Designing a minibinder against an RlpA family protein

The target is a septal ring lytic transglycosylase of the RlpA family, from Methylocella sp.

Target sequence: MMSPASVVYADALAGITDEFAVTASYYSSGKVTANGEAFDPDGFTAASRTMPFGTRLALRNPATGRTVVVRVNDRGPFIKGRDLDLARGAAEALGMIEAGVVSLKVARADAPAGRKLAAK

Starting binder: DLKELFNKILDAFESFYNRLLKGKEKGEDFDYEAIYEGQKEFKRNSIKRIKNYAEKNKLSAKEKKEIIEIFKKFKRMRKKFKKEVKEIINR

Modelled complex:
């Protein structure tokens, strides 16, 4: 049984190994995100149906071993089975462009997970 | 200024709509309840941004008239969008 807190929430978990999977794609078009920001297709942002704007997510692509931190500033995707849409820049950094749709592990979001990116 | 804020709201709405069209072209299986809830949230956030602008600024008579027209346009756009989404579902 899943609770709302277990969907995407890094700061509720103190453990270093607690991850869950999301199905993610990416997008590179649009002018303004749902929270009113100019959309930067090369940035490190994400669209989510439910997460509050400003939520930071540490994403790991198990196929490439790469990790990024993104900030939620948009809404969607509105496709069954799809949890997250990434700006192209984050998807490039994760090495997921050719795959298009991947399963990512979500981990702690309130601090940079390691060596990759400071939040903007 | 109010016109820039409204143009940003329109651009965000258009971006959302175009992403739905692109997903339809790919044959994606839409979550229509989530689309509807997303539109309700978008409306609430847009109204809040306009109200915040009005509270922080002394509005001219022209700007007061513009806010009324913005809300009318917003209502029409949402009605057209809801009709188009229903047509997509029924195809």
């Amino acid at each position: 049984m899943m609770s709302p807190a277990s969907v995407v929430y890094a700061d509720a978990l103190a453990g270093i190994t607690d991850e869950f999977a999301v199905t993610a794609s990416y997008y590179s078009s649009g002018k303004v995100t749902a929270n009113g920001e100019a959309f930067d297709p090369d940035g490190f942002t994400a669209a989510s149906r439910t997460m509050p704007f400003g939520t930071r997510l540490a994403l790991r692509n198990p196929a490439t071993g790469r990790t990024v931190v993104v900030r939620v500033n948009d809404r969607g995707p509105f496709i069954k089975g799809r949890d997250l849409d990434l700006a192209r820049g984050a998807a490039e950094a994760l090495g997921m462009i050719e795959a298009g749709v991947v399963s990512l592990k979500v981990a702690r979001a309130d601090a940079p997970a390691g060596r990759k990116l400071a939040a903007k | 200024d109010l016109k820039e804020l409204f143009n940003k709201i329109l651009d965000a709405f258009e971006s959302f709509y175009n992403r739905l069209l692109k997903g339809k072209e790919k044959g994606e299986d839409f979550d229509y309840e989530a689309i509807y809830e997303g539109q309700k949230e978008f409306k609430r956030n847009s109204i809040k941004r306009i109200k915040n602008y009005a509270e922080k600024n002394k509005l001219s008579a022209k700007e007061k008239k513009e806010i009324i027209e913005i809300f009318k346009k917003f209502k029409r756009m949402r009605k057209k969008f809801k009709k188009e989404v229903k047509e997509i579902i029924n195809r």

Every structure and every change in binding described here is a computer prediction, and none has been measured.

We begin with Lys73Glu, in the binder's third helix, and this candidate is predicted to bind better. Neither side chain makes lasting contact with the target, so the contacts do not explain the gain. It becomes the parent, the design on which further mutations are made.

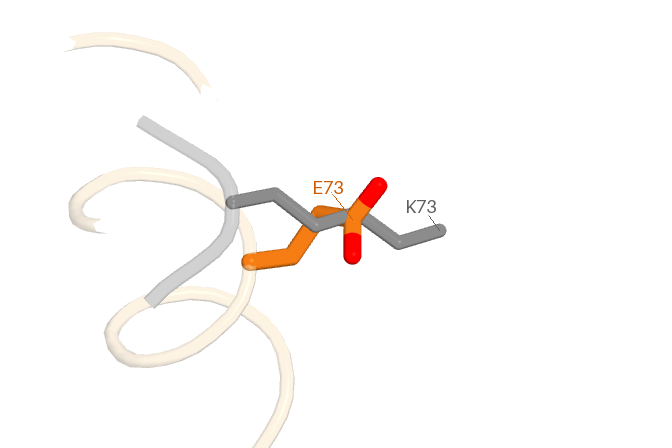
Lys73Glu, with the old side chain gray and the new one orange; target residues, blue in these close-ups, are too distant to appear here. Throughout, dashed lines are the polar contacts of just the one model drawn; the discussion ignores those that don't recur across predictions.

With Ile35Ala, in the second helix, predicted affinity decreases. Alanine still touches the target's Phe78, and the binder's Asp31 picks up target Lys80, but a lone methyl group probably covers the aromatic ring less well. We keep isoleucine.

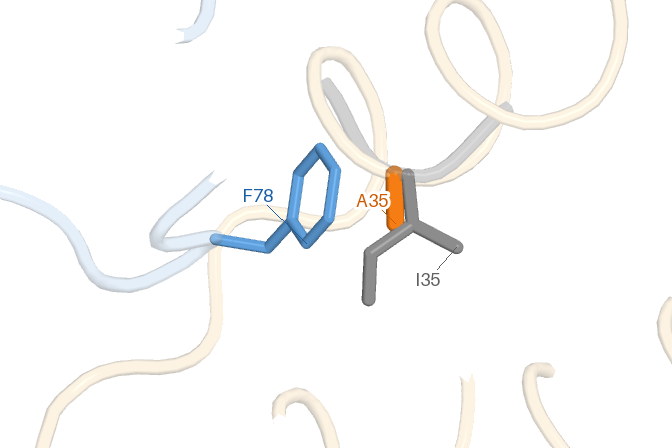
Ile35Ala beside target Phe78.

The next candidate combines Ala12Gln in the first helix with Glu28Trp in the following loop, and is predicted to bind far worse. In the parent, Ala12 rests against target Val32, while Glu28 touches Ile79 and forms a salt bridge with Arg82. The candidate cannot be placed reliably on the target, and either added bulk or the lost charge could be responsible.

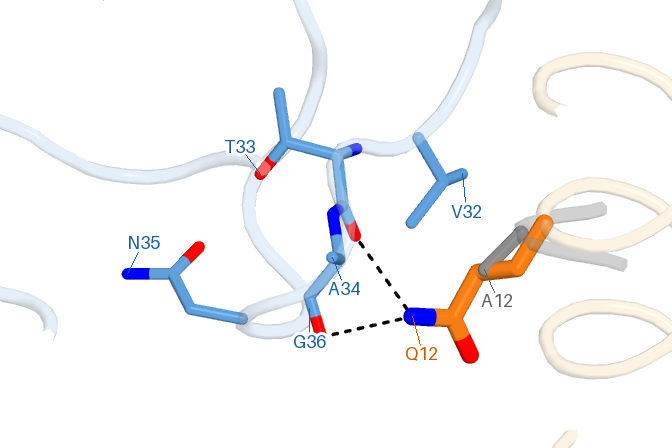
Ala12Gln with target residues Val32 through Gly36.

Asp11Leu in the first helix, together with Lys58Gly in a loop, increases predicted affinity. Asp11 lay against target Lys31 and Val32. Leucine touches just the valine, a plausible hydrophobic match, and the binder's Ser15 gains a hydrogen bond to that valine's backbone. Position 58 has no stable contact either way. We cannot divide the credit, and both mutations pass into the new parent.

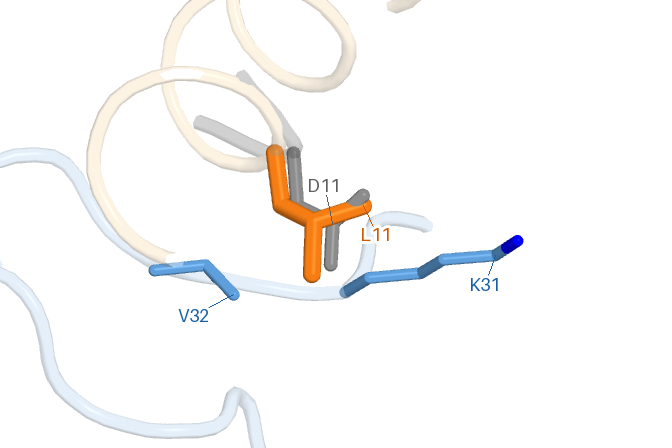
Asp11Leu near target Lys31 and Val32.

Phe16Met, in the first helix, is predicted to bind worse. Both side chains meet target Phe78, but flexible methionine presumably fits it less well than another aromatic ring does. A new contact between binder Asp31 and target Lys80 does not compensate, so phenylalanine stays.

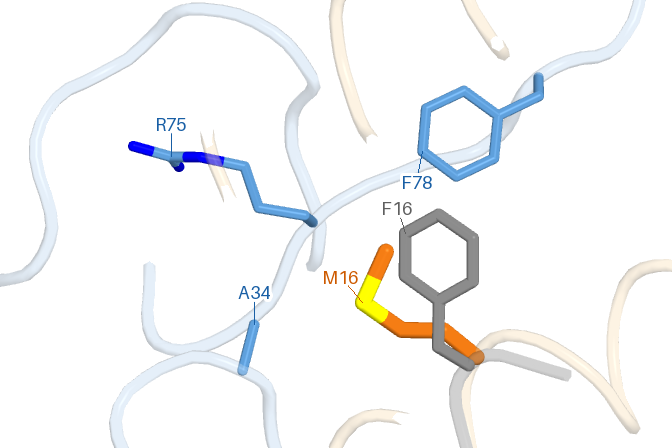
Phe16Met among target Ala34, Arg75 and Phe78.

For the loop pair Glu28Gln and Asp29Ile, predicted affinity decreases sharply. Gln28 still touches target Ile79 but loses the salt bridge to Arg82. Ile29 keeps the contact and backbone hydrogen bond with target Lys80, while binder Glu41 stops leaning on target Arg75. Removing two negative charges beside basic residues is a likely cause, and the pair is dropped.

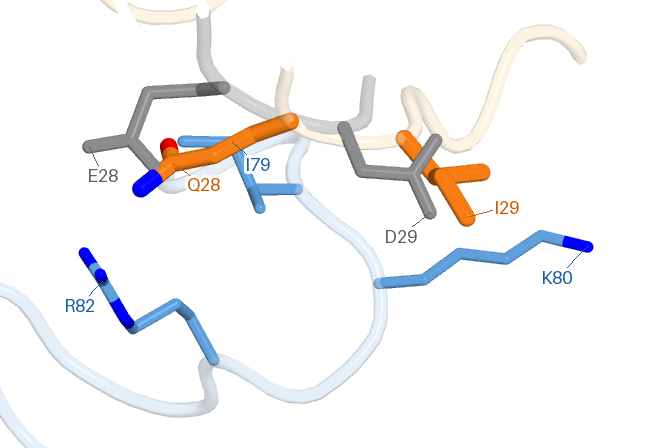
Glu28Gln and Asp29Ile facing target Ile79, Lys80 and Arg82.

Ile35Val gives a candidate predicted to bind worse. Valine is only one carbon shorter and still reaches target Phe78. Taken with the alanine result, this suggests that the ring needs isoleucine's full length against it, and the parent stands.

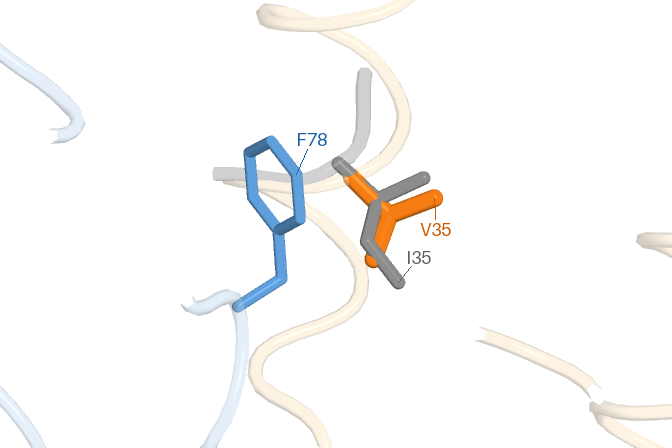
Ile35Val next to target Phe78.

Now we try Phe30Met with Asp31Gly in the loop, and predicted affinity decreases steeply. The parent's Phe30 only grazes target Phe78, Ile79 and Lys80, while Asp31 makes a backbone hydrogen bond with Phe78. No dependable binding arrangement emerges for the candidate. Glycine could make the same bond, so a floppier loop may be the trouble.

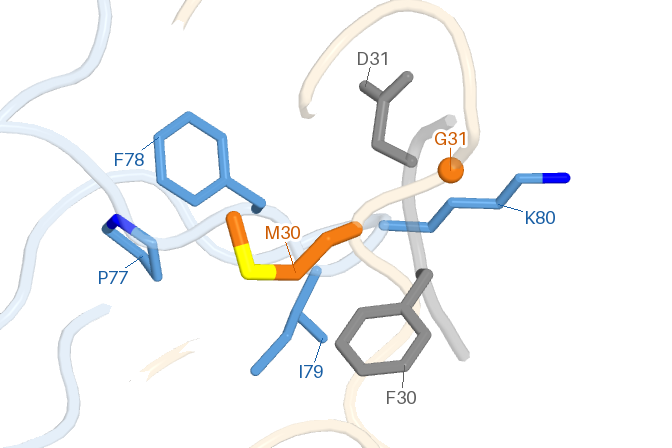
Phe30Met and Asp31Gly overlaid on the parent's pose, with target Pro77 through Lys80.

Ala12Leu is predicted to bind worse. Leucine extends beyond target Val32 to Thr33 and Ala34, and binder Asp31 gains Lys80, but Ser15 loses its hydrogen bond to the Val32 backbone. The larger side chain may nudge the helix out of place, so touching more of the target need not help. Alanine stays.

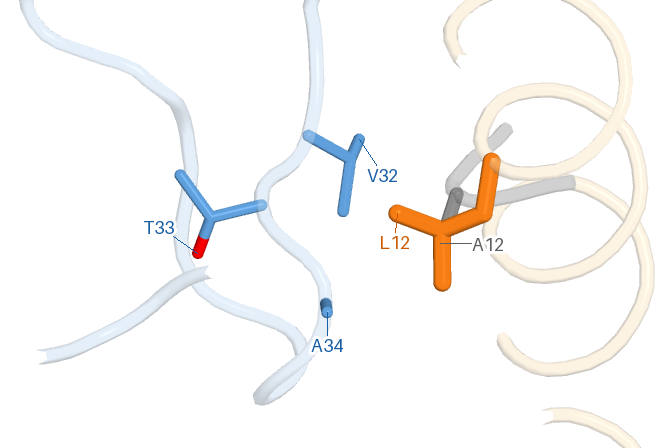
Ala12Leu against target Val32, Thr33 and Ala34.

Predicted affinity decreases with Phe30Val. Either residue only brushes the target, yet the binder's Leu20 now loses target Phe78, even as Asp31 gains Lys80. Phe30 may work indirectly by supporting its neighbors, and we retain it.

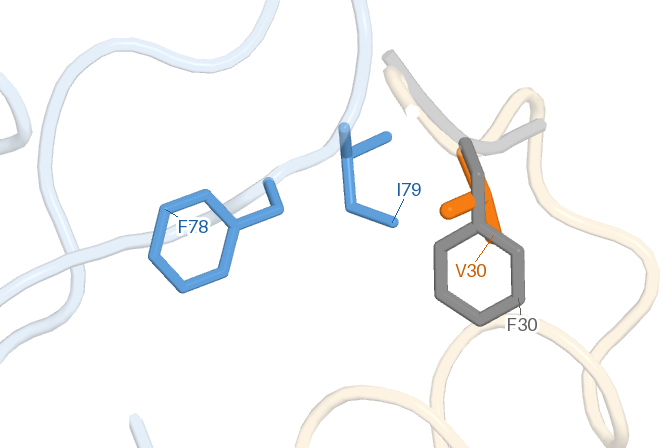
Phe30Val near target Phe78 and Ile79.

Ser15Asn in the first helix, paired with Gly38Leu in the second, is predicted to bind much worse. The parent's Ser15 hydrogen-bonds to the backbone of target Lys31 and Val32, and Gly38 lies just within reach of Phe78. The candidate's position on the target is uncertain. Both replacements are larger, so crowding at either site is possible.

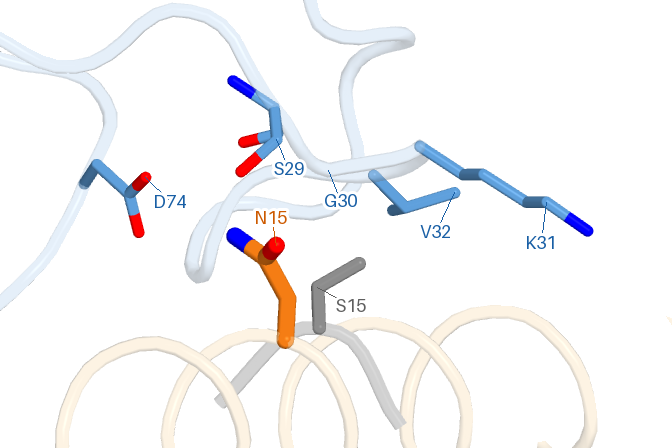
Ser15Asn with target Ser29 through Val32, and Asp74.

When Leu11Ile joins Arg19Thr, both in the first helix, predicted affinity decreases greatly. In the parent, Leu11 touches target Val32. Arg19 lies against Tyr27, forms salt bridges with Asp74 and Asp85, and hydrogen-bonds to the Arg75 backbone. No trustworthy complex is found for the candidate. Short, neutral threonine is the likelier cause, though it is not tested alone.

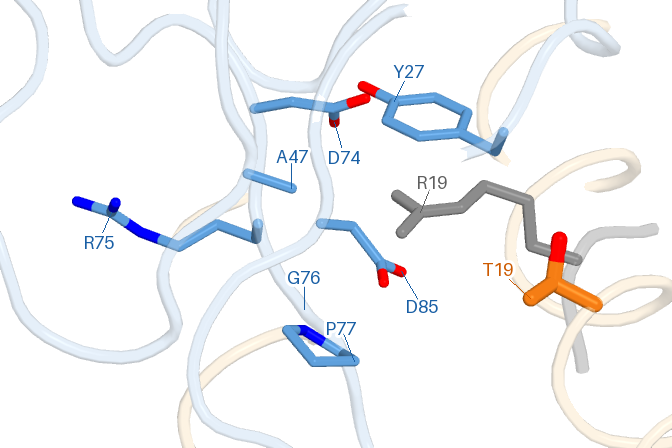
Arg19Thr amid target residues including Tyr27, Asp74, Arg75 and Asp85.

Ala12Leu returns alongside Arg49Met in the binder's second helix, and the candidate is predicted to bind far worse. Leu12 again spans target Val32 to Ala34. The binder's Arg49 touched target Asn35 and hydrogen-bonded to the backbone of Ala34 and Asn35, whereas methionine holds no lasting contact. Ala12Leu alone cost less, so losing this arginine appears to add to the damage.

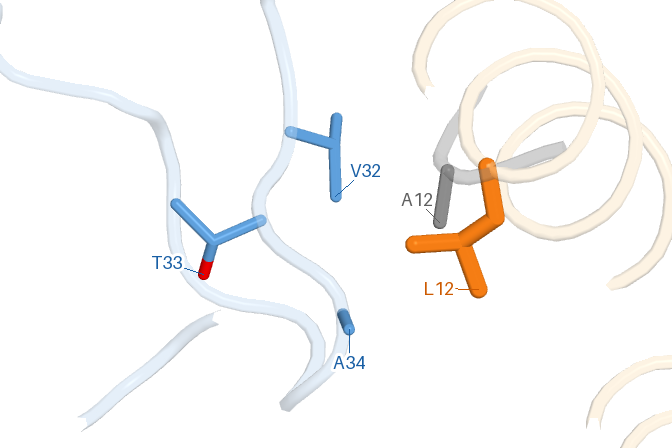
Ala12Leu beside target Val32, Thr33 and Ala34.

Arg19Lys with Arg49Tyr is predicted to bind worse. Lysine preserves the contacts with target Tyr27, Asp74 and Arg75 but misses Asp85, perhaps because it lacks arginine's broad charged tip. Tyr49 merely skims target Ala34 and Asn35, without the hydrogen bonds, and binder Asp31 gains Lys80. Either mutation could explain the decline, and both arginines stay.

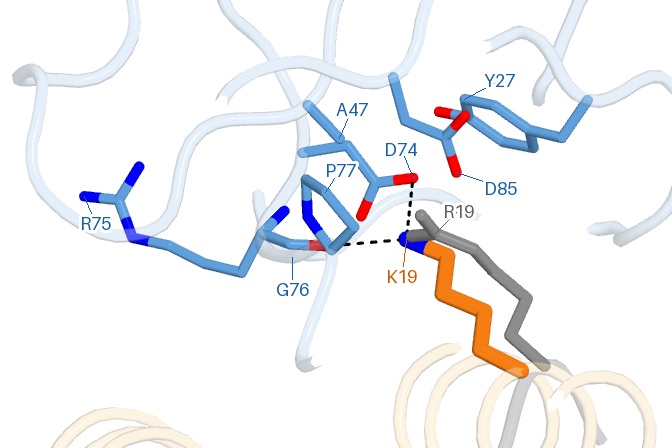
Arg19Lys with target neighbors including Tyr27, Asp74, Arg75 and Asp85.

Combining Asn45Tyr and Arg49Tyr in the second helix decreases predicted affinity by a wide margin. The parent's Asn45 scarcely reaches target Phe53, and the candidate has no reliable placement. Two bulky rings may be hard to accommodate, besides the cost of removing Arg49's hydrogen bonds. Neither is kept.

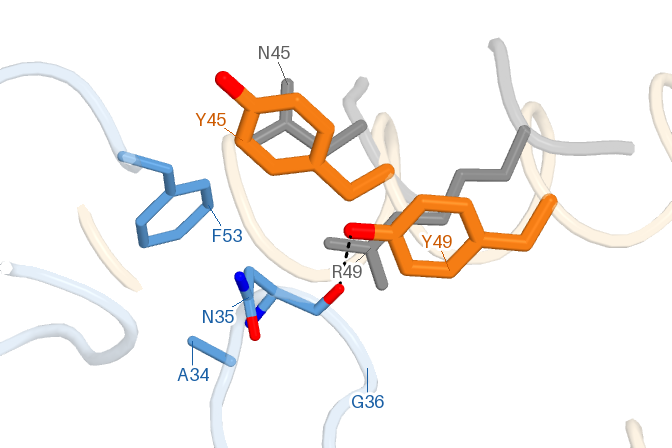
Asn45Tyr and Arg49Tyr near target Ala34, Asn35, Gly36 and Phe53.

With Asp31His in the loop and Phe42Leu in the second helix, predicted affinity increases. Histidine keeps the backbone hydrogen bond to target Phe78 and also settles against that residue and the target's Arg49. The binder's Ala34 gains the same two partners. Leu42 lightly brushes target Ala34, where phenylalanine had no lasting contact. A snugger fit around Phe78 is plausible, but neither mutation is isolated, and both enter the new parent.

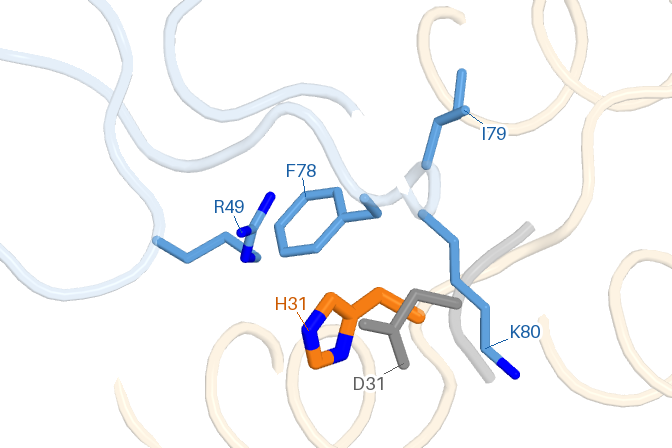
Asp31His with target Arg49, Phe78, Ile79 and Lys80.

Asp29Glu, in the loop, leaves predicted affinity about the same. Glutamate keeps the contact and backbone hydrogen bond with target Lys80 and adds a salt bridge to it. Such a bridge may earn little if it is exposed to water, and we stay with aspartate.

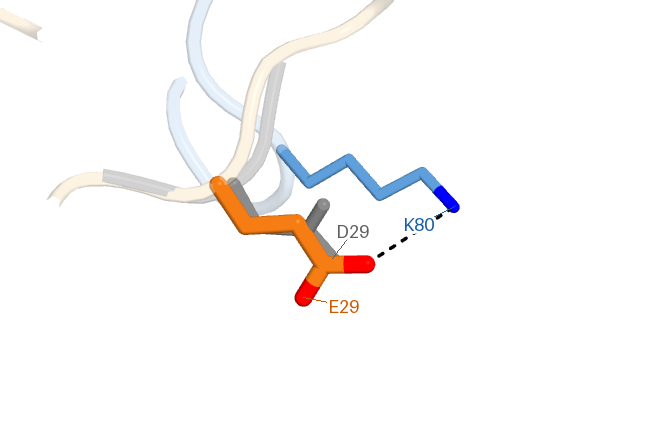
Asp29Glu beside target Lys80.

On this parent, Phe16Met is predicted to bind far worse. Methionine still meets target Phe78, as binder Phe30 now does, and His31 gains a hydrogen bond to target Arg49 and a contact with Lys80. These additions do not explain the loss, which again points to the value of a ring at position 16. Phenylalanine stays.

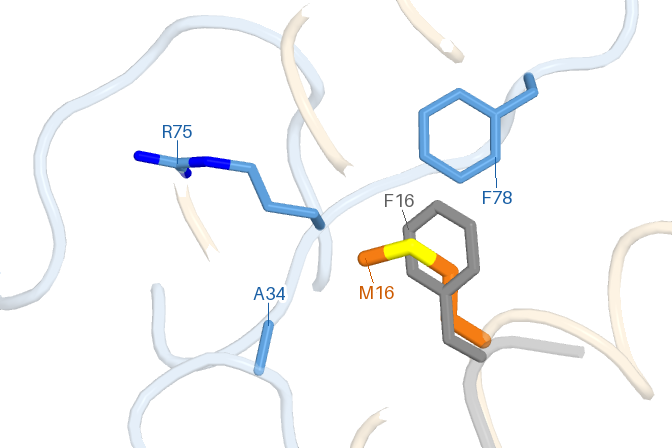
Phe16Met surrounded by target Ala34, Arg75 and Phe78.

Ile35Val with Gly38Leu brings a large decrease in predicted affinity. Val35 still touches target Phe78, and Leu38 reaches target Arg49, Arg75 and Phe78, where glycine had no stable contact. Binder Arg19 gains Phe78, but His31 and Ala34 stop resting against it. Leucine may wedge them away, although valine alone was already unfavorable on an earlier parent. The pair is set aside.

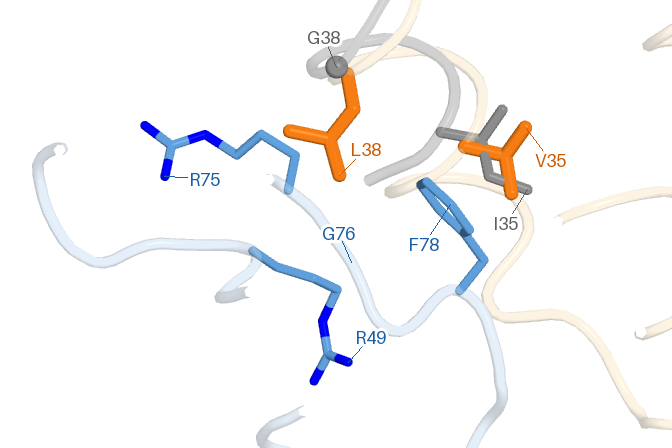
Ile35Val and Gly38Leu with target Arg49, Arg75, Gly76 and Phe78.

The best design overall is therefore the parent carrying Asp11Leu, Asp31His, Phe42Leu, Lys58Gly and Lys73Glu. It is predicted to bind far better than the starting binder, with a confidently modelled interface.

Final binder: DLKELFNKILLAFESFYNRLLKGKEKGEDFHYEAIYEGQKELKRNSIKRIKNYAEKNGLSAKEKKEIIEIFKEFKRMRKKFKKEVKEIINR

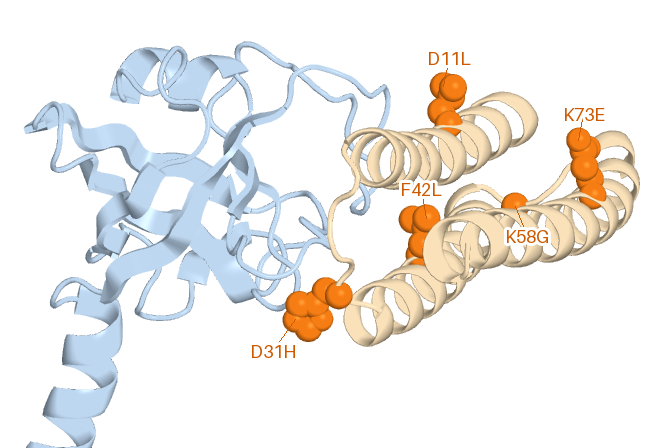
The final complex, with the target pale blue, the binder pale orange and the mutated side chains as orange spheres.

So what does this target want? The predictions favor a close, largely hydrophobic fit around its Phe78, supplied by the binder's Phe16, Leu20, His31, Ala34 and Ile35. Position 16 does better with a ring and position 35 with full-length isoleucine, while Phe30 seems to give support from behind. Beside target Val32, they favor leucine at 11, small alanine at 12 and a serine at 15 that can hydrogen-bond to the backbone.

Around that core, they favor complementary charges: binder Arg19 reaching target Asp74 and Asp85, Glu28 facing Arg82, and Glu41 facing Arg75. The binder's loop should keep its backbone hydrogen bonds to Phe78 and Lys80, with either acidic residue at 29, and its Arg49 appears worth keeping too. Several of these preferences rest on paired mutations or on contacts alone, so they are less certain. The predictions argue against adding bulk at 12 and probably 38, shrinking 30 or 35, stripping the charged anchors, and assuming that extra contacts make a better binder.